# Mutating a nanobody against a Bacteroides fragilis cupin protein

A lone phenylalanine stands out in this site on a cupin domain-containing protein from Bacteroides fragilis, among aliphatic, polar and charged neighbours. Every structure and binding outcome described here was computed, and none was measured.

Target sequence: MHNIIRELSEITAMPTVHGIGLKRVLLYSNETVSAITQIAVTQLRSGESVEMHIHKTMDEHYIFLEGEAIMFLNDEKHICKNGTYILVCSGTEHSLEALTDIKFITIGVAY

Starting nanobody: EVQLVESGGGVVQPGGSLRLSCVASRILSKDDVRAWYRQTPGNQRDWLATILNPDELLYADSVKGRFTVSRDNAKNTVYLQMNSLRPEDTALYYCRDLGPKYWGQGTLVTVSS

Backbone model:
């Protein structure tokens, strides 16, 4: 078992897979034997969004740190602000709309 | 194709009021979510207010207490009532539908003496 220590400020922000927003990955799946697929910090600018999508083989944990957003979960709408935690279960359609600039942590966990 | 049309902008003195309207060309999904943004030259759009449901309203701290968002479903229209206007409220004001992610073309508000 190997300890990993990283400073978020030293991680290069990269465009997300969708080209929207900037992501700093703290942990990749190949760096752990746990079911964690990724731990990352993502930033979106006001008016940016993550398109509706589904993860069929993992849960996603969202921890909102800054700003305000609306998360759409299937047919539901939820306000996201500093301190909001959302577990997105596998099979749930979800999208995220940034009202302000936002920053949040995501943790992916595979089945 | 959906179009959002903002109107009601104009020139007003500090302390004045304006009411902006945002009309959608078609009824979108039920419980559509509309938001107001504004933009000054050289800057990003700033979020101002969102109406999620008939009684669920969100406001940016910068406008809370001065701006009020409301909806008239029969007219497919969302309003932004702006009171106690200040010179820093001068901007191009945009309406956005958060479901299908459409933007309007904007309506100009100028606050100057």
């Amino acid at each position: 078992m190997h300890n990993i220590i990283r400073e978020l400020s030293e991680i290069t922000a990269m465009p997300t897979v969708h080209g929207i927003g900037l992501k700093r990955v703290l942990l990749y799946s190949n760096e752990t034997v746990s079911a964690i697929t990724q731990i990352a910090v993502t930033q979106l600018r006001s008016g940016e969004s993550v398109e509706m999508h589904i993860h069929k083989t993992m849960d996603e944990h969202y921890i909102f740190l800054e700003g305000e957003a609306i998360m759409f979960l299937n047919d539901e709408k939820h306000i996201c602000k500093n301190g909001t935690y959302i577990l997105v279960c596998s099979g749930t359609e979800h999208s995220l709309e940034a009202l302000t600039d936002i920053k949040f942590i995501t943790i992916g966990v595979a089945y | 194709e959906v179009q959002l049309v903002e109107s009601g902008g104009g020139v007003v003195q500090p302390g004045g009021s304006l009411r902006l309207s945002c009309v959608a060309s078609r009824i979108l999904s039920k419980d559509d979510v509309r938001a107001w943004y504004r933009q000054t030259p050289g800057n990003q759009r700033d979020w101002l207010a969102t109406i999620l449901n008939p009684d669920e309203l969100l406001y940016a701290d910068s406008v809370k207490g001065r701006f009020t968002v409301s909806r008239d479903n029969a007219k497919n229209t969302v309003y932004l009532q702006m009171n106690s206007l200040r010179p820093e409220d001068t901007a191009l004001y945009y309406c956005r539908d958060l479901g299908p992610k459409y933007w309007g073309q904007g309506t100009l508000v100028t606050v100057s003496s």

Numbering runs sequentially along each chain, without an antibody scheme. In the starting model, binder V33 lay against that phenylalanine, target F72, and binder L52 and L58 covered target I79. The binder's CDR3 formed salt bridges, from R96 to target E97 and from K101 to target E51. Each mutant was made from the best design so far, called the template.

Mutant 1. Modelled with the target, T50→K appeared to be a far weaker binder than the template. Binder T50, in CDR2, had only grazed target L99, and with lysine no reliable pose emerged. A long, charged side chain may have been hard to accommodate beside that leucine.

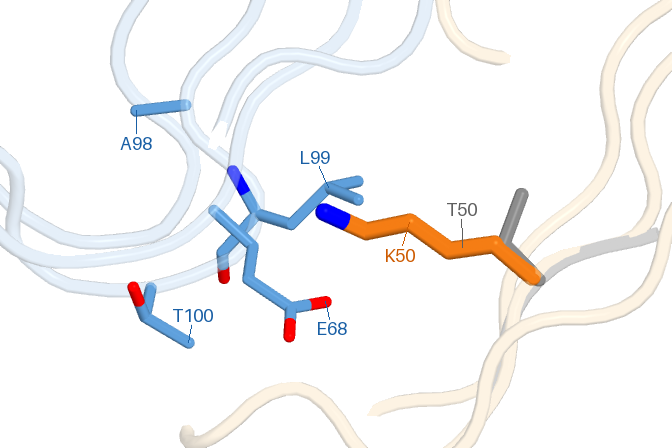
T50→K laid onto the template's pose near target E68, L99 and T100, with the old side chain gray, the new one orange and target residues blue. These views use one predicted model apiece and draw its polar contacts as dashes; a bond that most other predictions lack is treated as absent in the text.

Mutant 2. Put simply, L98→K + K101→H was predicted to make the nanobody stick less tightly. In CDR3, L98 had rested against target E97 while K101 paired with target E51. The mutant had no dependable pose. Histidine is shorter than lysine and mostly uncharged, so it may have forfeited the salt bridge, but either mutation could have been responsible.

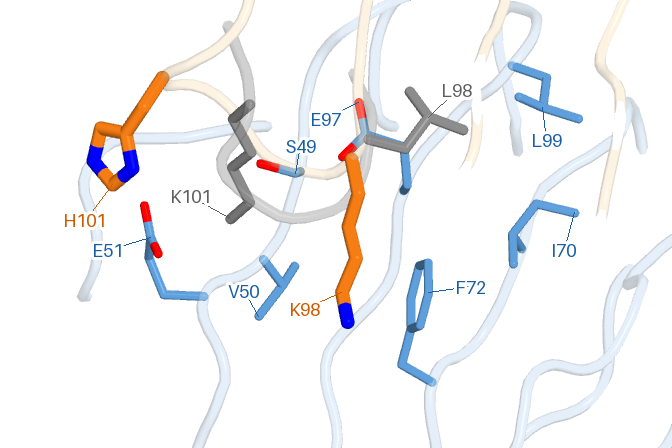
L98→K + K101→H laid onto the template's pose near target E51, F72 and E97.

Mutant 3. Following T50→H + K101→R, the predicted complex was much less stable, and its arrangement was uncertain. Arginine kept the charge that had paired with target E51, whereas histidine put a ring beside target L99. Given mutant 1, binder position 50 was the likelier cause, though this pair could not prove it.

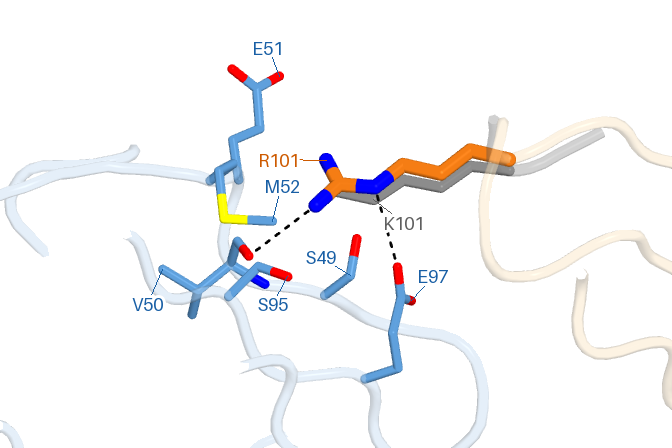
K101→R near target S49, E51 and E97.

Mutant 4. One would have expected L58→F + L98→A, from its model, to bind far more weakly than the template. The binder's two leucines had lain against target I79 and E97, respectively. One grew and the other shrank, and without a trustworthy pose their effects could not be separated.

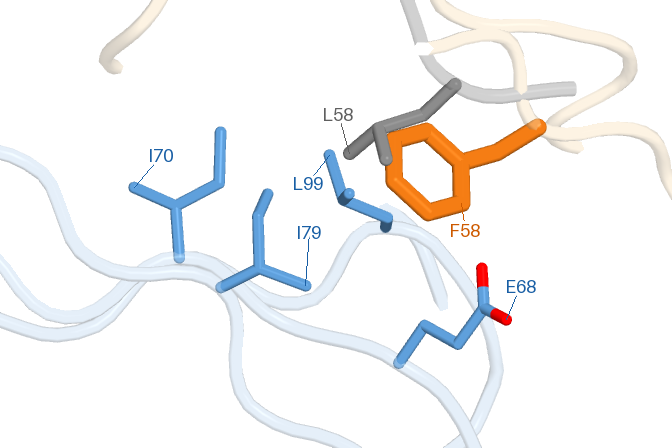
L58→F near target E68, I70, I79 and L99.

Mutant 5. P100→F was a stronger predicted binder and became the template. Neither side chain at this CDR3 position made lasting contact with the target. Elsewhere, binder L98 gained packing on target F72, while binder R96 lost its hydrogen bond to the backbone of target G47. Removing proline's backbone constraint may have let the loop settle differently.

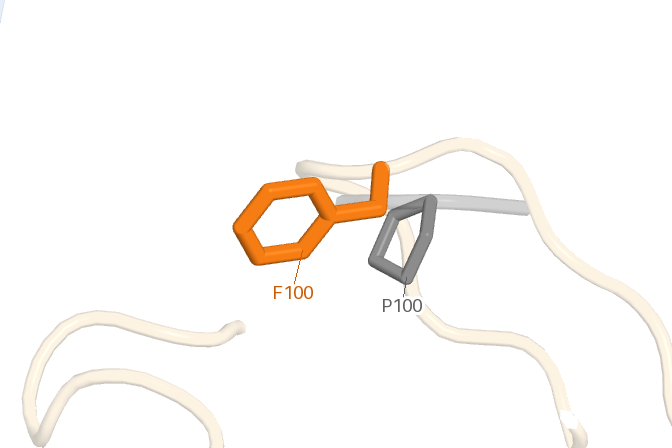
P100→F, with no target residue close enough to draw.

Mutant 6. Against the template, L52→V came out worse in predicted binding. The CDR2 leucine had covered target I70 and I79, whereas valine met only target K77. Binder R96 regained its bond to target G47, but binder W103 lost its packing there. Valine was probably too short to reach the hydrophobic isoleucines.

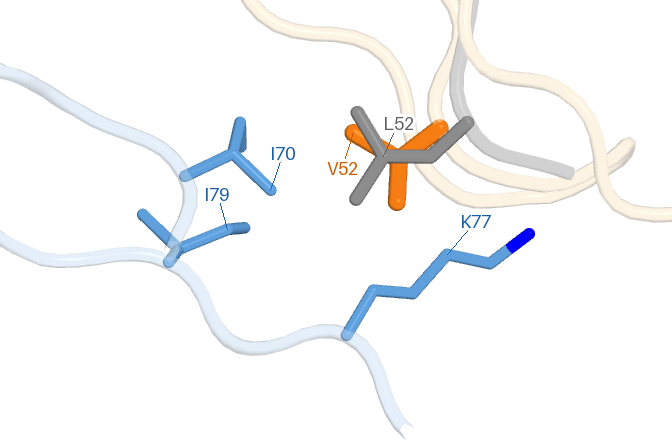
L52→V near target I70, K77 and I79.

Mutant 7. In the modelled complex, N53→T + G99→N seemed a stronger binder, and both mutations entered the template. Binder position 53 only brushed target K77 before and after. In CDR3, the new N99 lay against target F72, which glycine had scarcely reached. That added packing was a plausible explanation, although neither mutation was tested alone.

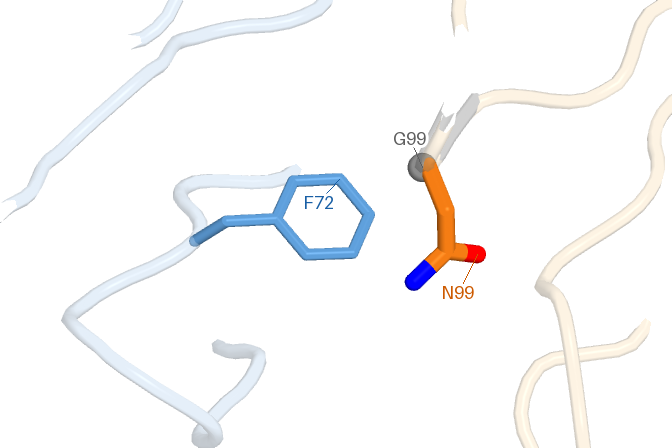
G99→N beside target F72.

Mutant 8. In short, V33→F + L52→R was predicted to loosen the nanobody's hold greatly. V33, in CDR1, had fitted against target F72 and K77, and L52 against target I70 and I79. No credible pose remained. The ring may have crowded the interface, or arginine may have been ill suited to a hydrophobic patch beside a lysine.

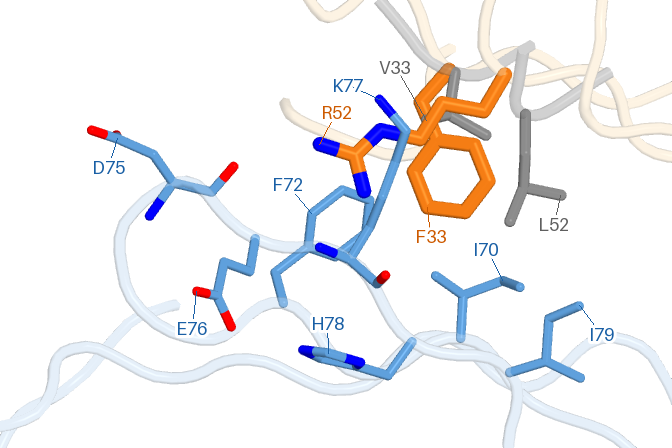
V33→F + L52→R laid onto the template's pose near target I70, F72, K77 and I79.

Mutant 9. After L58→M + N99→D, the computed complex was less stable. Methionine kept target I79 and also reached target E68 and L99, while aspartate stayed on target F72 and formed a salt bridge with target K77. Binder Y37 and R96 gained contacts too. However, binder V33 left target F72, Y37 left target G47, and binder W47 lost its backbone hydrogen bond to target S46. The new contacts apparently did not repay that rearrangement.

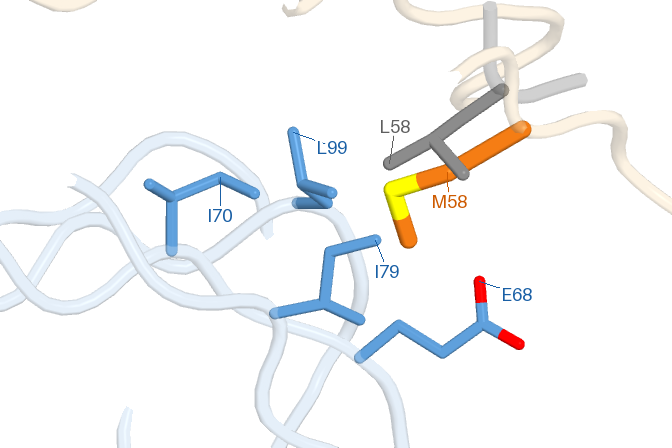
L58→M near target E68, I70, I79 and L99.

Mutant 10. T50→G would have been expected to bind much more weakly than the template, and it gave no reliable pose. The threonine's slight contact with target L99 did not explain this. Since removing the side chain fared as badly as enlarging it, T50 may have supported the shape of the nanobody's binding face.

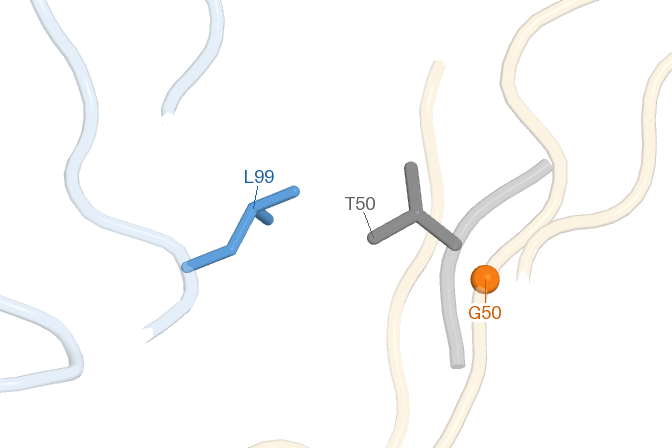
T50→G beside target L99.

Mutant 11. L52→F + L98→A was predicted to be a stronger binder and became the template. F52 kept target I70 and I79, added target K77 and H78, and made a backbone hydrogen bond to K77. Binder A98 still touched target F72 and E97. These gains came despite binder N99 leaving target F72 and binder K101 losing a hydrogen bond to target S95 and packing on E97. The broad ring plausibly covered its patch better, though it was not tested alone. Alanine's acceptance here also cast suspicion on L58→F in mutant 4.

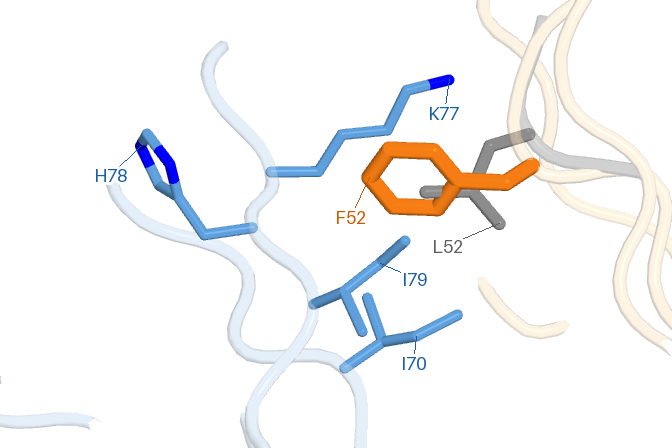
L52→F near target I70, K77, H78 and I79.

Mutant 12. Set beside the template, K30→D + E56→T was worse in computed binding. In CDR1, D30 just reached target K77, where K30 had made no steady contact. In CDR2, glutamate and threonine alike only skimmed target I79. These marginal contacts did not explain the decline.

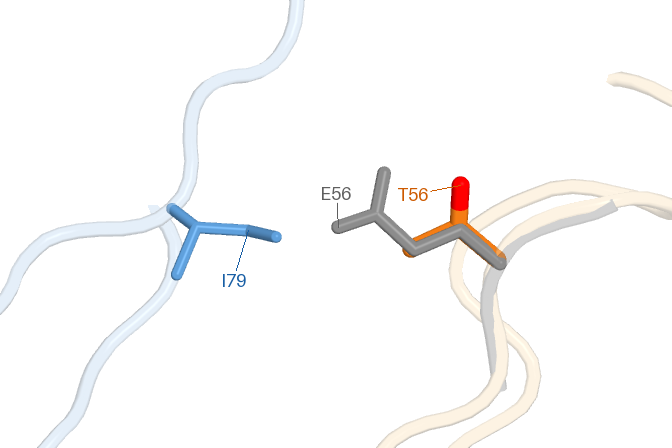
E56→T beside target I79.

Mutant 13. Modelled with the target, R96→L looked a far weaker binder, with no convincing pose. Binder R96 had hydrogen-bonded to target S49 and formed a salt bridge with target E97. Leucine could do neither, which suggested that these polar interactions anchored CDR3.

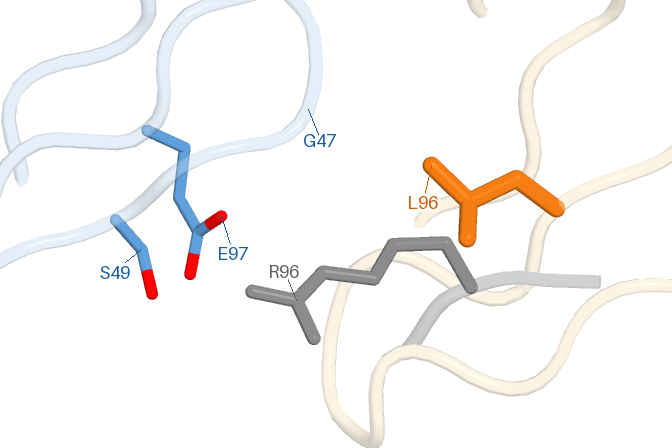
R96→L near target G47, S49 and E97.

Mutant 14. Simply put, K30→D left the predicted grip about as before, and the template was retained. The aspartate again only grazed target K77, so reversing the charge brought no evident benefit. This implicated E56→T, alone or in combination, in the decline of mutant 12.

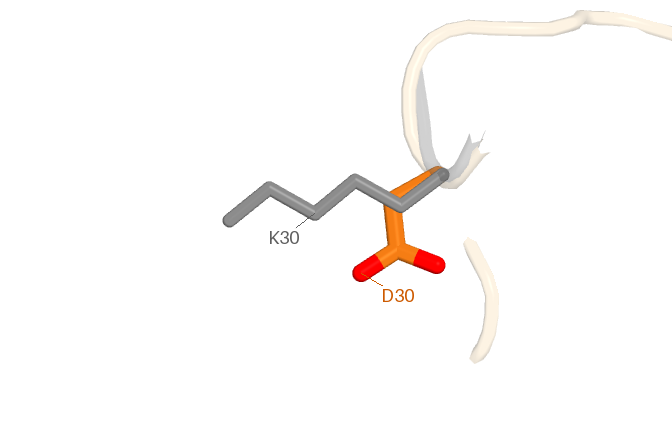
K30→D, with no target residue close enough to draw.

Mutant 15. Following F52→I + R96→L, the modelled complex was far less stable and had no dependable pose. The binder gave up both its ring against target I70, K77, H78 and I79 and its salt bridge to target E97. Because R96→L alone had caused a large decline, the isoleucine could not be judged.

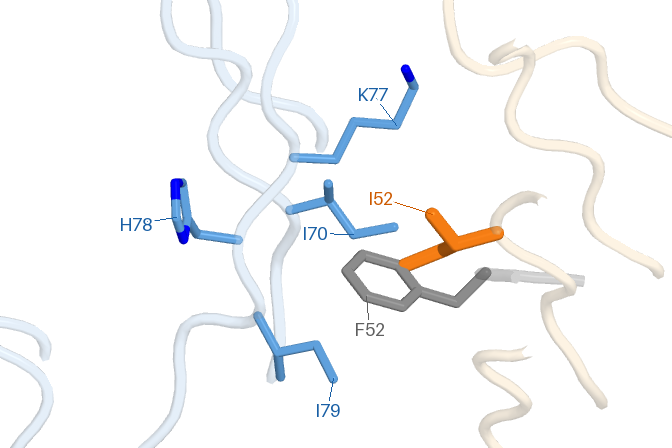
F52→I near target I70, K77, H78 and I79.

Mutant 16. One would have expected S29→T + D32→S to bind about as tightly as the template, which stayed in place. Binder position 29 made no steady target contact with either side chain, and position 32 only brushed target K77 with either. Both seemed peripheral to this interface.

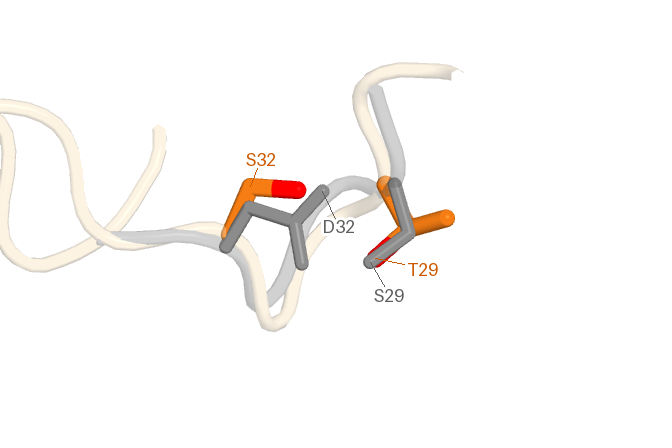
S29→T + D32→S, with no target residue close enough to draw.

The best design overall was mutant 11, carrying L52→F + N53→T + L98→A + G99→N + P100→F. It was predicted to bind far better than the starting nanobody, with a confidently modelled interface.

Final nanobody: EVQLVESGGGVVQPGGSLRLSCVASRILSKDDVRAWYRQTPGNQRDWLATIFTPDELLYADSVKGRFTVSRDNAKNTVYLQMNSLRPEDTALYYCRDANFKYWGQGTLVTVSS

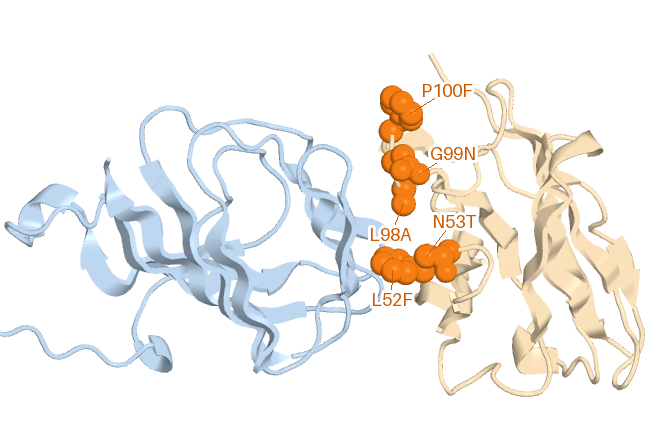
The final complex, with the target pale blue, the binder pale orange and side chains that differ from the start as orange spheres.

The predictions favored hydrophobic cover for target I70, F72 and I79: phenylalanine at binder position 52, alongside V33, L58 and A98. At the neighbouring polar patch, they favored R96 reaching target S49 and E97, with K101 also pairing with E97. The binder's framework completed the interface, with Y37 and W103 on target G47, W47 on target L99 and T100, and Q44 hydrogen-bonding to target R45 and D101. Backbone hydrogen bonds to target S46 and K77 held both sides of the site.

Away from direct contact, the models favored keeping binder T50 and probably E56, and preferred phenylalanine to proline at position 100. They argued against shortening position 52 to valine, making position 96 hydrophobic, or adding contacts at the expense of the established fit.